A surface of short helices and loops, crowded with lysines, serines and acidic side chains and offering only a few nonpolar ones, is already comfortable in water. A binder must repay the cost of displacing that water. This is the problem posed by our site on the bacterial 3'(2'),5'-bisphosphate nucleotidase CysQ.

Target sequence: MIEHIIEIAKEAGQEILKYYDEEIEVKSKSDDSPLTKADLAAHHHIVNELKKLTPEIPIISEESGIPDFDERKKWDRFWLVDPLDGTKEFIKKNGEFTVNIALIVQDKPMLGVVYVPAFDTLYYGDRSSGSFKQESDKSPVQLNTLPYDKSEKARIVVSRSHGDDSTKRKLEKIGIEVSEEVPSGSSLKFCLVAEGKADLYPRLGPTMEWDTAAADAVYRYSIAEGEKPSPLSYNKENFKNPYFLLGLNENINAEEL

The starting design, an 87-residue minibinder, meets it with helices 2 and 3: VSEFDRQAEYIAANADENSANLPRMTRSQLYARAEFIGALARAFEAAIDAEEDEELRAYYQRIYDRLDQALDDIIDELKERRRRELQ

Folding the sequences together gives this model.
Amino acid sequence: MIEHIIEIAKEAGQEILKYYDEEIEVKSKSDDSPLTKADLAAHHHIVNELKKLTPEIPIISEESGIPDFDERKKWDRFWLVDPLDGTKEFIKKNGEFTVNIALIVQDKPMLGVVYVPAFDTLYYGDRSSGSFKQESDKSPVQLNTLPYDKSEKARIVVSRSHGDDSTKRKLEKIGIEVSEEVPSGSSLKFCLVAEGKADLYPRLGPTMEWDTAAADAVYRYSIAEGEKPSPLSYNKENFKNPYFLLGLNENINAEEL
Amino acid sequence: VSEFDRQAEYIAANADENSANLPRMTRSQLYARAEFIGALARAFEAAIDAEEDEELRAYYQRIYDRLDQALDDIIDELKERRRRELQ
């Protein structure tokens, strides 16, 4: 299963790359930007291939509508897709945009693939095998989070924009001292925690379920059982996630920070 | 760099007015502005990485943060239009 999803994600990434270096056409007749073309090309490819692979499994993509909750609450499983996460990273040309494919079973991501086309870097995980990172044609490396507790300073993942230091101050209020900020974009922030390059990912701003599902699977299958559980759940009536703090072995309400 | 700095400072100084105008712009205009701001942001990111003077780095960071917010505003407008289309 996961090997087929990996191939689909890589092919979608190649569709995105066709438009990534495309110049702005001043005399273009179309309202479609290279970003819009990339997003839709990846979306259509992923949806078509998933329909071939698993015609019985429903698909929700950011580029499609969300079915009524009365319908989708009856689903045992579905594909949750963000064809291109990291719109700012695509526009800024820093390469930190991703293709995201997850299989949701009940309320959890049981399989996830995060592909970084610009760097040919793959993150993937499932419940049976664990989580892995693969750079180009190198051998996959198993991902494991690093131990962390509040007695130690934390390396936190942040956006490349600083803003004010309110996130640091909020973490200090719950006993977390920050030693380092690791800048990153898109769903890669989950992957940095999953590979032990950061301890915590505080997301004190809005996300949708398709933004987090694939990377959340990579995180979930990189942690020791029962440690640092992901607080996110899926197929909620409202597809908007609560704010969250990833990597802490303590149950907190990030919305109240 | 001087022409570059002037364009970035103008966008940063007019952020509220520019954001209020986004609903009136076409999709093509929104993307063109986003690409322009993105190019400025990329250049400020490089300048921040290379700059050793803490005061000048902080100045570049403040401009970068405003450019990044302007990109967010444009992207939010585009996503809102897309959601309305999918209803």
């Amino acid at each position: 299963m996961i090997e087929h999803i990996i191939e689909i994600a890589k092919e979608a990434g190649q569709e995105i790359l066709k438009y990534y270096d495309e110049e702005i056409e001043v005399k273009s007749k179309s309202d479609d930007s290279p970003l819009t073309k990339a997003d839709l090309a990846a979306h259509h490819h992923i949806v078509n291939e998933l329909k071939k692979l698993t015609p019985e499994i429903p698909i929700i993509s950011e580029e499609s509508g969300i079915p009524d909750f009365d319908e989708r609450k009856k689903w045992d499983r579905f594909w949750l897709v963000d064809p291109l996460d990291g719109t700012k990273e695509f526009i800024k040309k820093n390469g930190e945009f991703t293709v995201n494919i997850a299989l949701i079973v009940q309320d959890k991501p049981m399989l996830g693939v995060v592909y970084v086309p610009a760097f040919d870097t793959l993150y993937y995980g499932d419940r049976s095998s664990g989580s892995f990172k693969q750079e180009s044609d190198k051998s996959p490396v198993q991902l494991n989070t690093l131990p962390y507790d509040k007695s130690e300073k934390a390396r936190i993942v942040v956006s490349r924009s600083h803003g004010d230091d309110s996130t640091k101050r909020k973490l200090e209020k719950i006993g977390i001292e920050v030693s380092e900020e690791v800048p990153s974009g898109s769903s890669l922030k989950f992957c940095l925690v999953a590979e032990g390059k950061a301890d915590l990912y505080p997301r004190l701003g809005p996300t949708m379920e398709w933004d987090t599902a694939a990377a959340d699977a990579v995180y979930r299958y990189s942690i020791a059982e029962g440690e640092k559980p992901s607080p996110l759940s899926y197929n909620k009536e409202n597809f908007k996630n609560p704010y969250f703090l990833l990597g802490l072995n303590e149950n907190i309400n990030a919305e109240e920070l | 760099v001087s022409e570059f700095d002037r364009q970035a400072e103008y966008i940063a100084a007019n952020a509220d007015e520019n954001s209020a105008n986004l609903p009136r712009m076409t999709r093509s205009q929104l993307y063109a502005r986003a690409e322009f701001i993105g190019a400025l942001a990329r250049a400020f990111e490089a300048a921040i990485d290379a700059e050793e003077d803490e005061e000048l780095r902080a100045y570049y960071q403040r401009i970068y943060d405003r450019l990044d917010q302007a990109l967010d505003d444009i992207i939010d407008e585009l996503k809102e239009r897309r959601r309305r289309e999918l209803q």

Every structure and outcome here reflects a computer model's view of the interface, and none comes from an experiment. Each round mutates the reference, meaning the best design so far, and is judged against it. Residues belong to the binder unless marked as the target's.

## Round 1: Y31L/E45D/I75H

Y31 touches target S33, E45 forms a salt bridge with target R160, and I75 rests against target T87, K88 and I91. True or false: Y31L/E45D/I75H changes predicted binding very little.

False; it deteriorates sharply. The model cannot place the binder reliably, so there are no new contacts to read. A polar histidine may suit the spot beside target I91 poorly, but any of these mutations could be responsible.

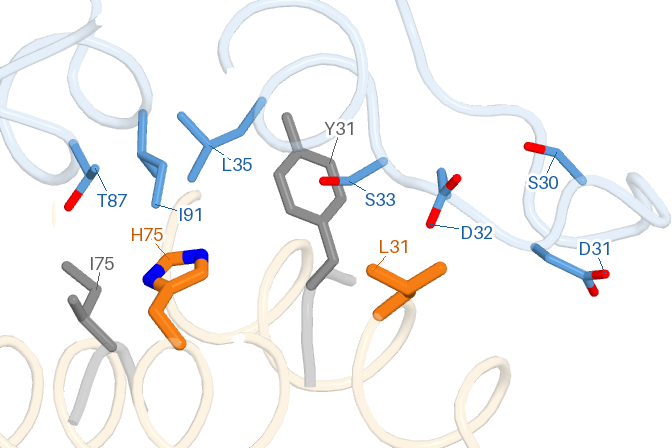
Y31L and I75H near target S33, L35, T87 and I91, with old side chains gray, new ones orange and target residues blue. Dashes in these pictures mark polar contacts in a single prediction; only those that persist from model to model count as bonds in the text.

## Round 2: D72N

D72, on helix 3, makes a salt bridge with target K88. Is D72N predicted to be a gain-of-affinity mutation?

No, modelled affinity is about unchanged, and the starting design remains the reference. N72 hydrogen-bonds to target K88, while E45 gains a salt bridge with target K92. A neutral polar partner appears to be enough here.

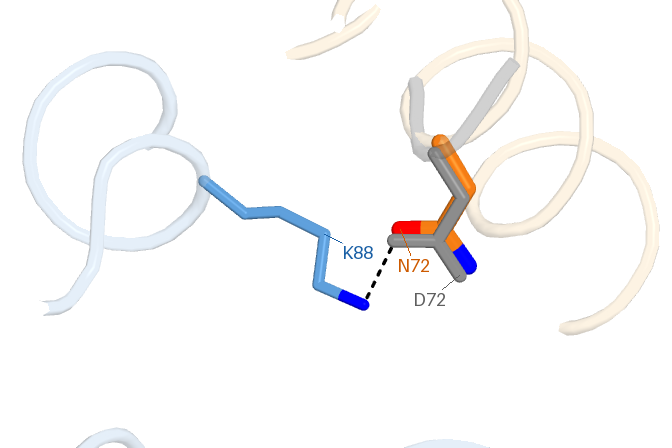
D72N beside target K88.

## Round 3: A41H/R42H/Y64N

A41 touches target K92, and R42 lies along target K92 and K93, hydrogen-bonding to the former's backbone. Y64 hydrogen-bonds to target K92 and touches target S161. If I introduce A41H/R42H/Y64N, does predicted binding go down?

Yes, it drops. H41 still meets target K92, but H42 only grazes it, N64 has no stable partner, and Q61 leaves target H162. The shorter side chains at 42 and 64 probably lack the reach.

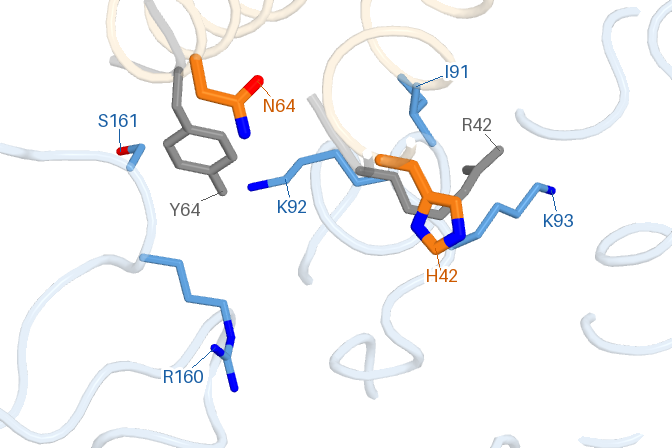
R42H and Y64N near target K92, K93 and S161.

## Round 4: D65N

D65 hydrogen-bonds to target S161 and to the backbone of target H162 and G163. Is D65N likely to harm binding in the model?

No, it is likely neutral, and is not kept. N65 touches target S161 and retains only the backbone bond to target H162, suggesting that the full network is dispensable.

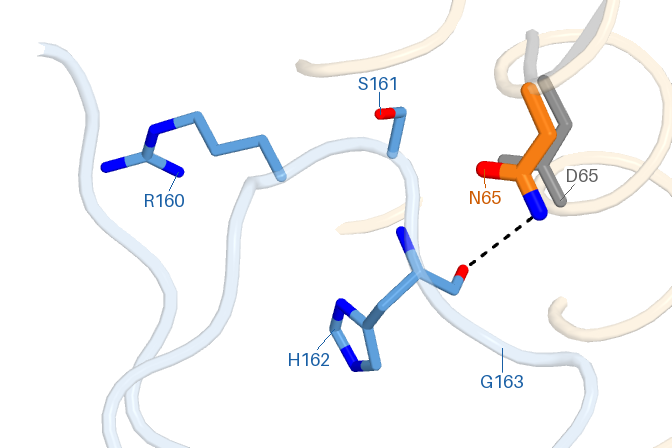
D65N beside target S161, H162 and G163.

## Round 5: Y31F/R42L/E45Y

On helix 2, Y31 meets target S33, R42 meets target K92 and K93, and E45 pairs with target R160. True or false: Y31F/R42L/E45Y has little effect on computed binding.

False; it weakens. F31 contacts target S33 and L35, and Y45 hydrogen-bonds to target R160, but L42 hardly reaches target K92 and A41 loses hold of it. Loosening around this lysine is a plausible cause, though no mutation is isolated.

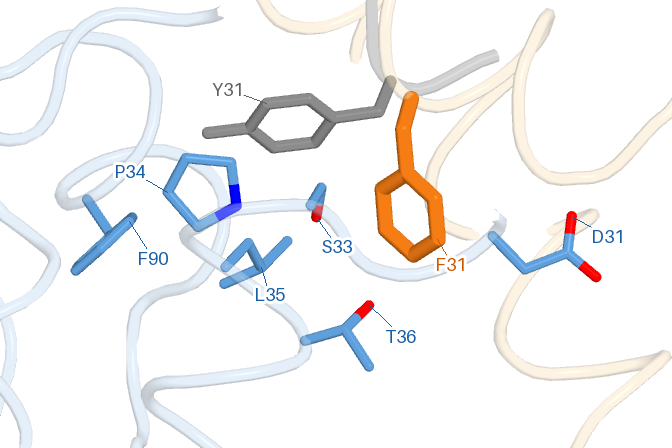
Y31F near target S33, L35 and T36.

## Round 6: E35F

E35, on helix 2, touches only target I24. Does E35F bring a predicted gain of affinity?

Yes, modelled affinity improves, and this design becomes the reference. F35 nestles among target I24, L35, F90 and I91. The ring probably shields this hydrophobic patch from water, whereas a carboxylate would be costly to bury there.

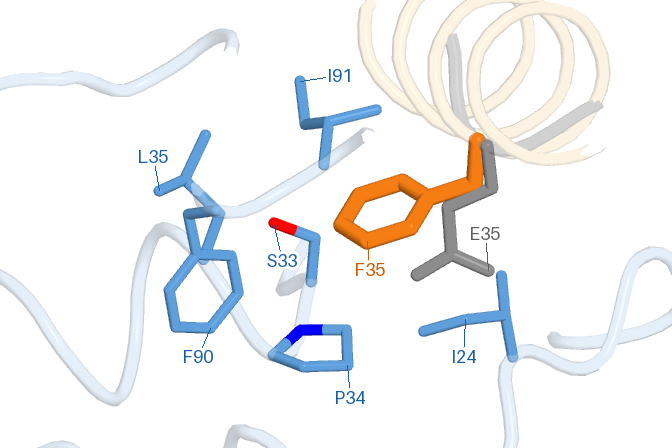
E35F with target I24, L35, F90 and I91.

## Round 7: I75L

I75 sits against target T87, K88 and I91. If I swap in I75L, does computed binding fall?

No, it holds steady, so I75 stays. L75 keeps the same neighbors, while F35 adds target P34 and L86 loses a contact with target E63. Either branching of this hydrocarbon side chain seems to fit.

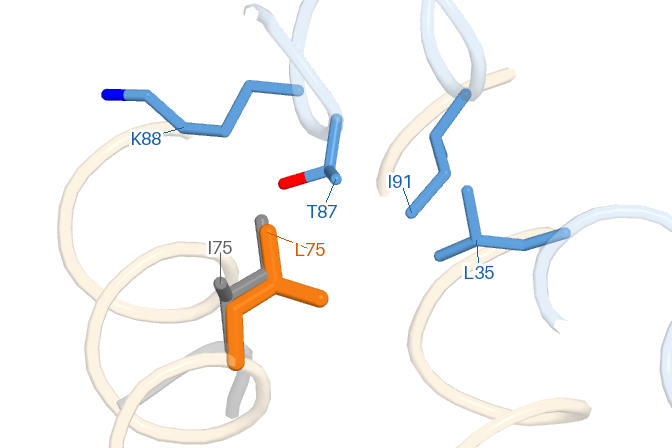
I75L beside target T87, K88 and I91.

## Round 8: R42Y/D68N/D72T

In the reference, R42 touches target K93 and hydrogen-bonds to its backbone. D68 forms salt bridges with target K88 and K92 and touches target S161, while D72 pairs with target K88. Is R42Y/D68N/D72T expected to harm binding?

Yes, it is likely harmful. Y42 shifts to target K92 and N94, N68 keeps only target S161, and T72 hydrogen-bonds to target K88. New contacts elsewhere, including A34 with target I91 and E45 with target K92, do not compensate. Either the lost arginine or the lost negative charges could explain this.

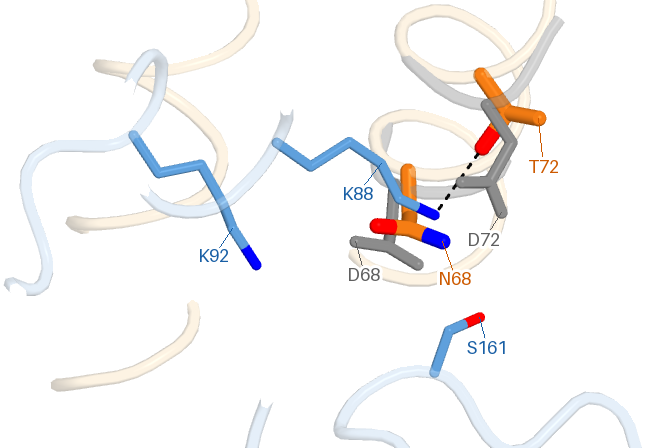
D68N and D72T near target K88, K92 and S161.

## Round 9: Y31D/D68F/L71N

Y31 now hydrogen-bonds to target T36 as well as touching target S33. D68 pairs with target K88 and K92, and L71 leans on both. True or false: Y31D/D68F/L71N leaves predicted binding much as it is.

False; it declines steeply, and no dependable binding arrangement emerges. Removing both a charge partner and a nonpolar support from the lysines may be to blame, as may placing an acid near target D31.

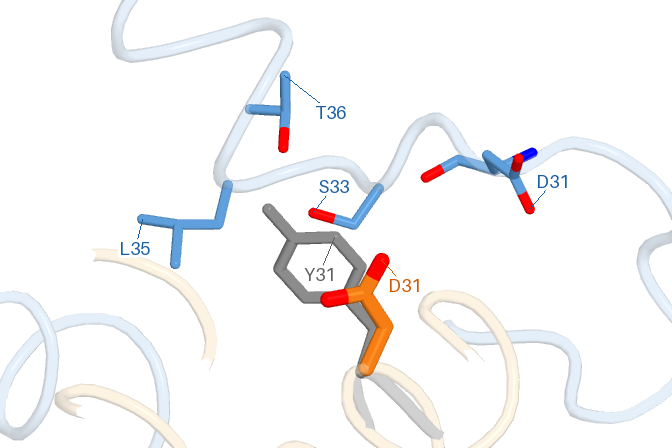
Y31D, overlaid on the reference's pose, near target D31, S33 and T36.

## Round 10: R33L/F35Q/E45K

R33 has no lasting target contact, F35 covers target I24, L35, F90 and I91, and E45 pairs with target R160. Is R33L/F35Q/E45K predicted to raise affinity?

No, it reduces modelled affinity. Q35 retains only target I24, and neither L33 nor K45 finds a partner. D68 gains a hydrogen bond to target S161, but D65 loses its own and Q61 leaves target H162. Uncovering the hydrophobic patch probably costs, and a lysine near target R160 may add repulsion.

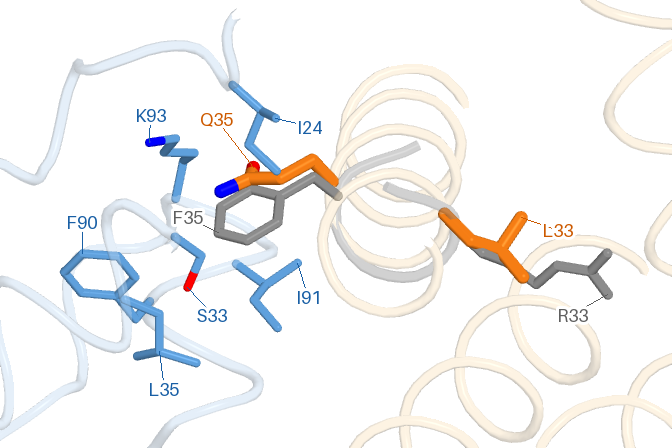
F35Q and R33L near target I24, L35, F90 and I91.

## Round 11: R42Y

R42 lies against target K93 and hydrogen-bonds to its backbone. If I introduce R42Y alone, does predicted binding go down?

Yes, it drops. Y42 contacts target K92 and N94 instead, while E45 gains target K92 and Y64 gains target S161. Histidine, leucine and tyrosine all miss target K93, so arginine's long, flexible arm seems to matter. This mutation could account for the decline in round 8.

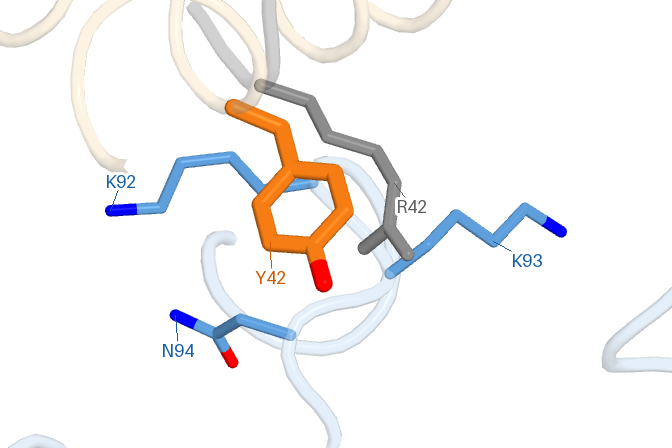
R42Y beside target K92, K93 and N94.

## Round 12: Y64N/D68F/D72N

Y64 hydrogen-bonds to target K92 and touches target R160. D68 pairs with target K88 and K92, and D72 with target K88. Is Y64N/D68F/D72N likely to hurt modelled binding?

Yes, and severely. N64 loses contact, F68 lies against target K92, R160 and S161, and N72 merely touches target K88. E45 picks up target K92, but D65 loses its bond to target S161. Since D72N alone is tolerated in the starting design, suspicion falls on the other mutations, or on leaving target K88 without a salt bridge.

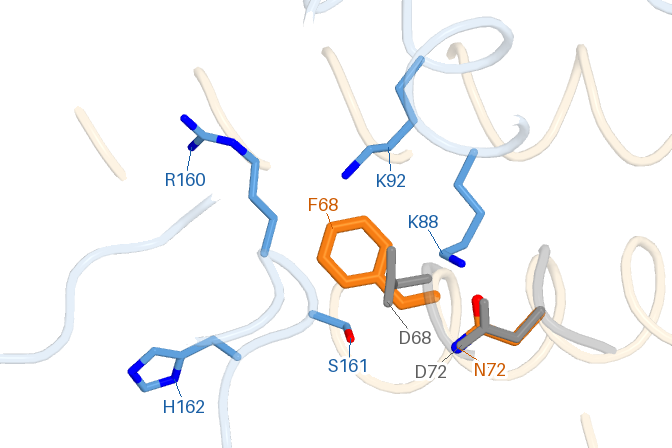
D68F and D72N near target K88, K92, R160 and S161.

## Round 13: E45Y

E45 forms a salt bridge with target R160. True or false: E45Y changes predicted binding very little.

True, and the reference stands. Y45 rests against target R160 and hydrogen-bonds to it, and Y64 gains target S161. These contacts apparently make up for the ion pair, which hints that the loss in round 5 comes from its other mutations.

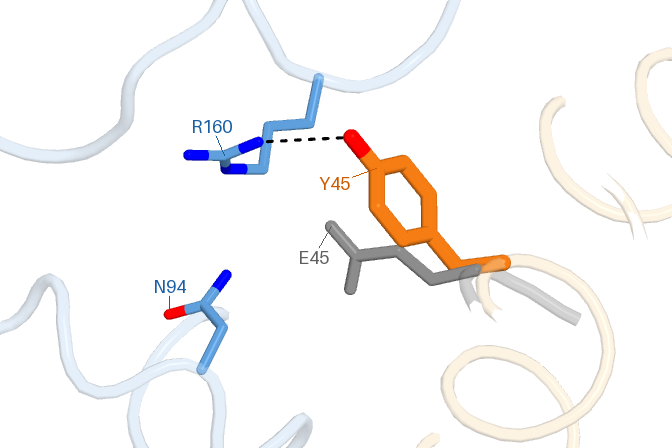
E45Y near target N94 and R160.

## Round 14: A15S/R33L/F35E

A15, on helix 1, and R33 make no regular contact with the target, while F35 sits on its hydrophobic patch. Is a gain of affinity predicted for A15S/R33L/F35E?

No, computed affinity falls. S15 and L33 remain out of contact, and E35 reaches only target I24. Undoing the mutation from round 6 is the likeliest cause, although indirect effects of the others cannot be excluded.

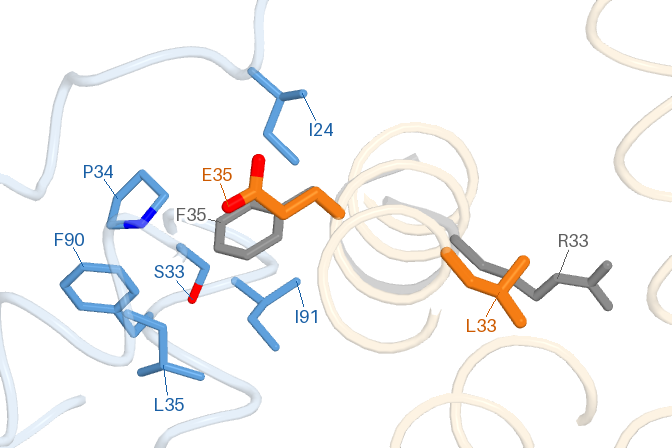
F35E and R33L near target I24, L35, F90 and I91.

## Round 15: Y31H/A41D/R82K

Y31 contacts target S33 and T36, A41 touches target K92, and R82, on helix 3, pairs with target E63. If I make Y31H/A41D/R82K, does predicted binding weaken?

No, it strengthens, and all three mutations pass into the new reference. H31 keeps target S33, D41 forms a salt bridge with target K92, and K82 pairs with target D39 as well as E63. E45 also engages target K92, F35 adds target P34, and D68 bonds to target S161, while Q61 and D65 lose contacts with the target's S161–H162 loop. Better charge matching is a reasonable explanation, but no single mutation can take the credit.

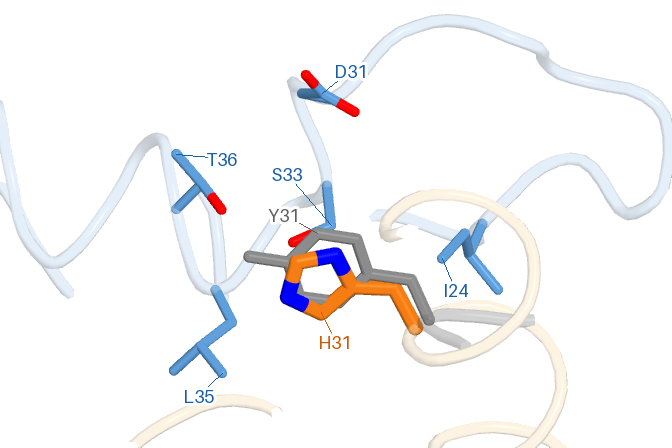
Y31H near target S33, L35 and T36.

## Round 16: S28A

The binder's S28, on helix 2, hydrogen-bonds to the backbone of the target's own S28. Is S28A expected to damage binding?

No, it is likely neutral, and the serine stays. A28 only brushes target S28, S30 and D31, and D68 loses its bond to target S161. The serine's hydrogen bond may be worth little more than one to water.

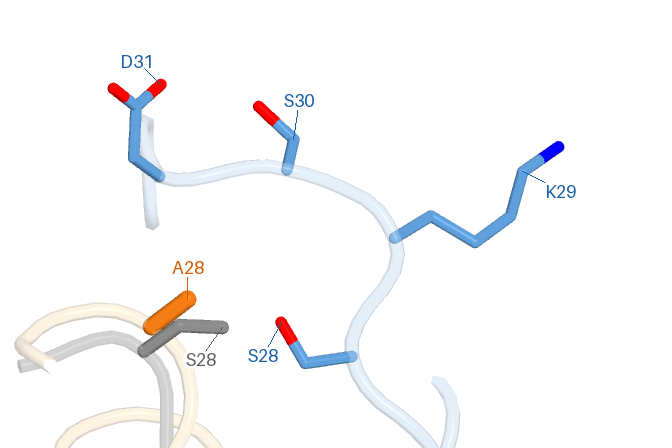
S28A beside target S28, S30 and D31.

## Round 17: E45D/Y64E/L86K

E45 pairs with target K92, Y64 hydrogen-bonds to it, and L86 touches target E63 and G65. True or false: E45D/Y64E/L86K makes little difference to computed binding.

False; it deteriorates. K86 bonds to the backbone of target E62 and lies along target E63, S64 and G65, though K82 fits less closely against target E63. Neither D45 nor E64 holds a target contact. Both are shorter than the residues they replace, so an acid probably helps only if it reaches the lysine.

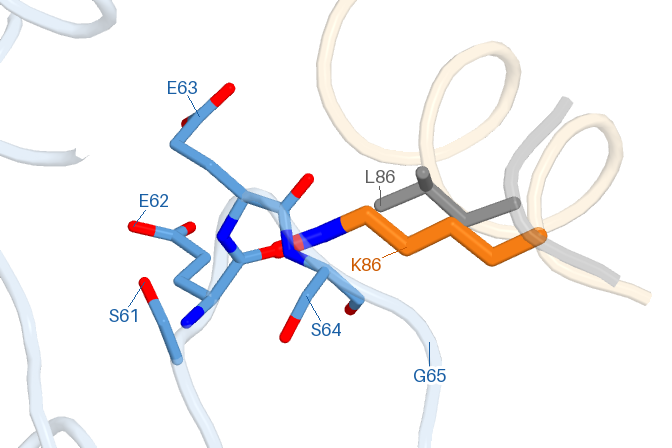
L86K beside target E62, E63, S64 and G65.

## What the target wants

The best design is the reference from round 15, which carries Y31H/E35F/A41D/R82K. It has a confidently modelled interface and is predicted to bind far better than the starting design.

Its sequence: VSEFDRQAEYIAANADENSANLPRMTRSQLHARAFFIGALDRAFEAAIDAEEDEELRAYYQRIYDRLDQALDDIIDELKERKRRELQ

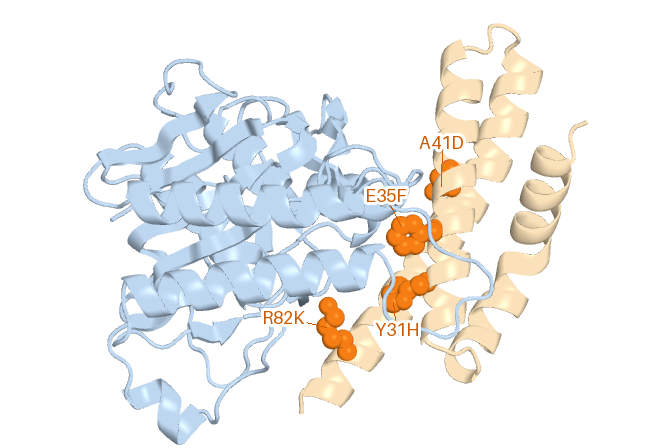
The whole final complex, with the target pale blue, the binder pale orange and side chains that differ from the start as orange spheres.

The predictions favor a hydrophobic anchor flanked by matched charges. The clearest preferences, each backed by a single mutation, are phenylalanine at 35, covering target I24, P34, L35, F90 and I91, and arginine at 42, reaching target K93. Position 75 accepts isoleucine or leucine.

Target K88 and K92 appear to want acids within reach, supplied by D41, E45, D68 and D72, with a hydrogen bond from Y64 and nonpolar support from L71. The target's D39 and E63 are matched by K82. Support for these choices comes mostly from combined mutations and is less certain. Individually, D65N, D72N, E45Y and S28A are tolerated in the designs where they are tried.

The predictions argue against polar residues at 35, against trading away R42, and against combinations that shorten Y64 or strip the charge from D68.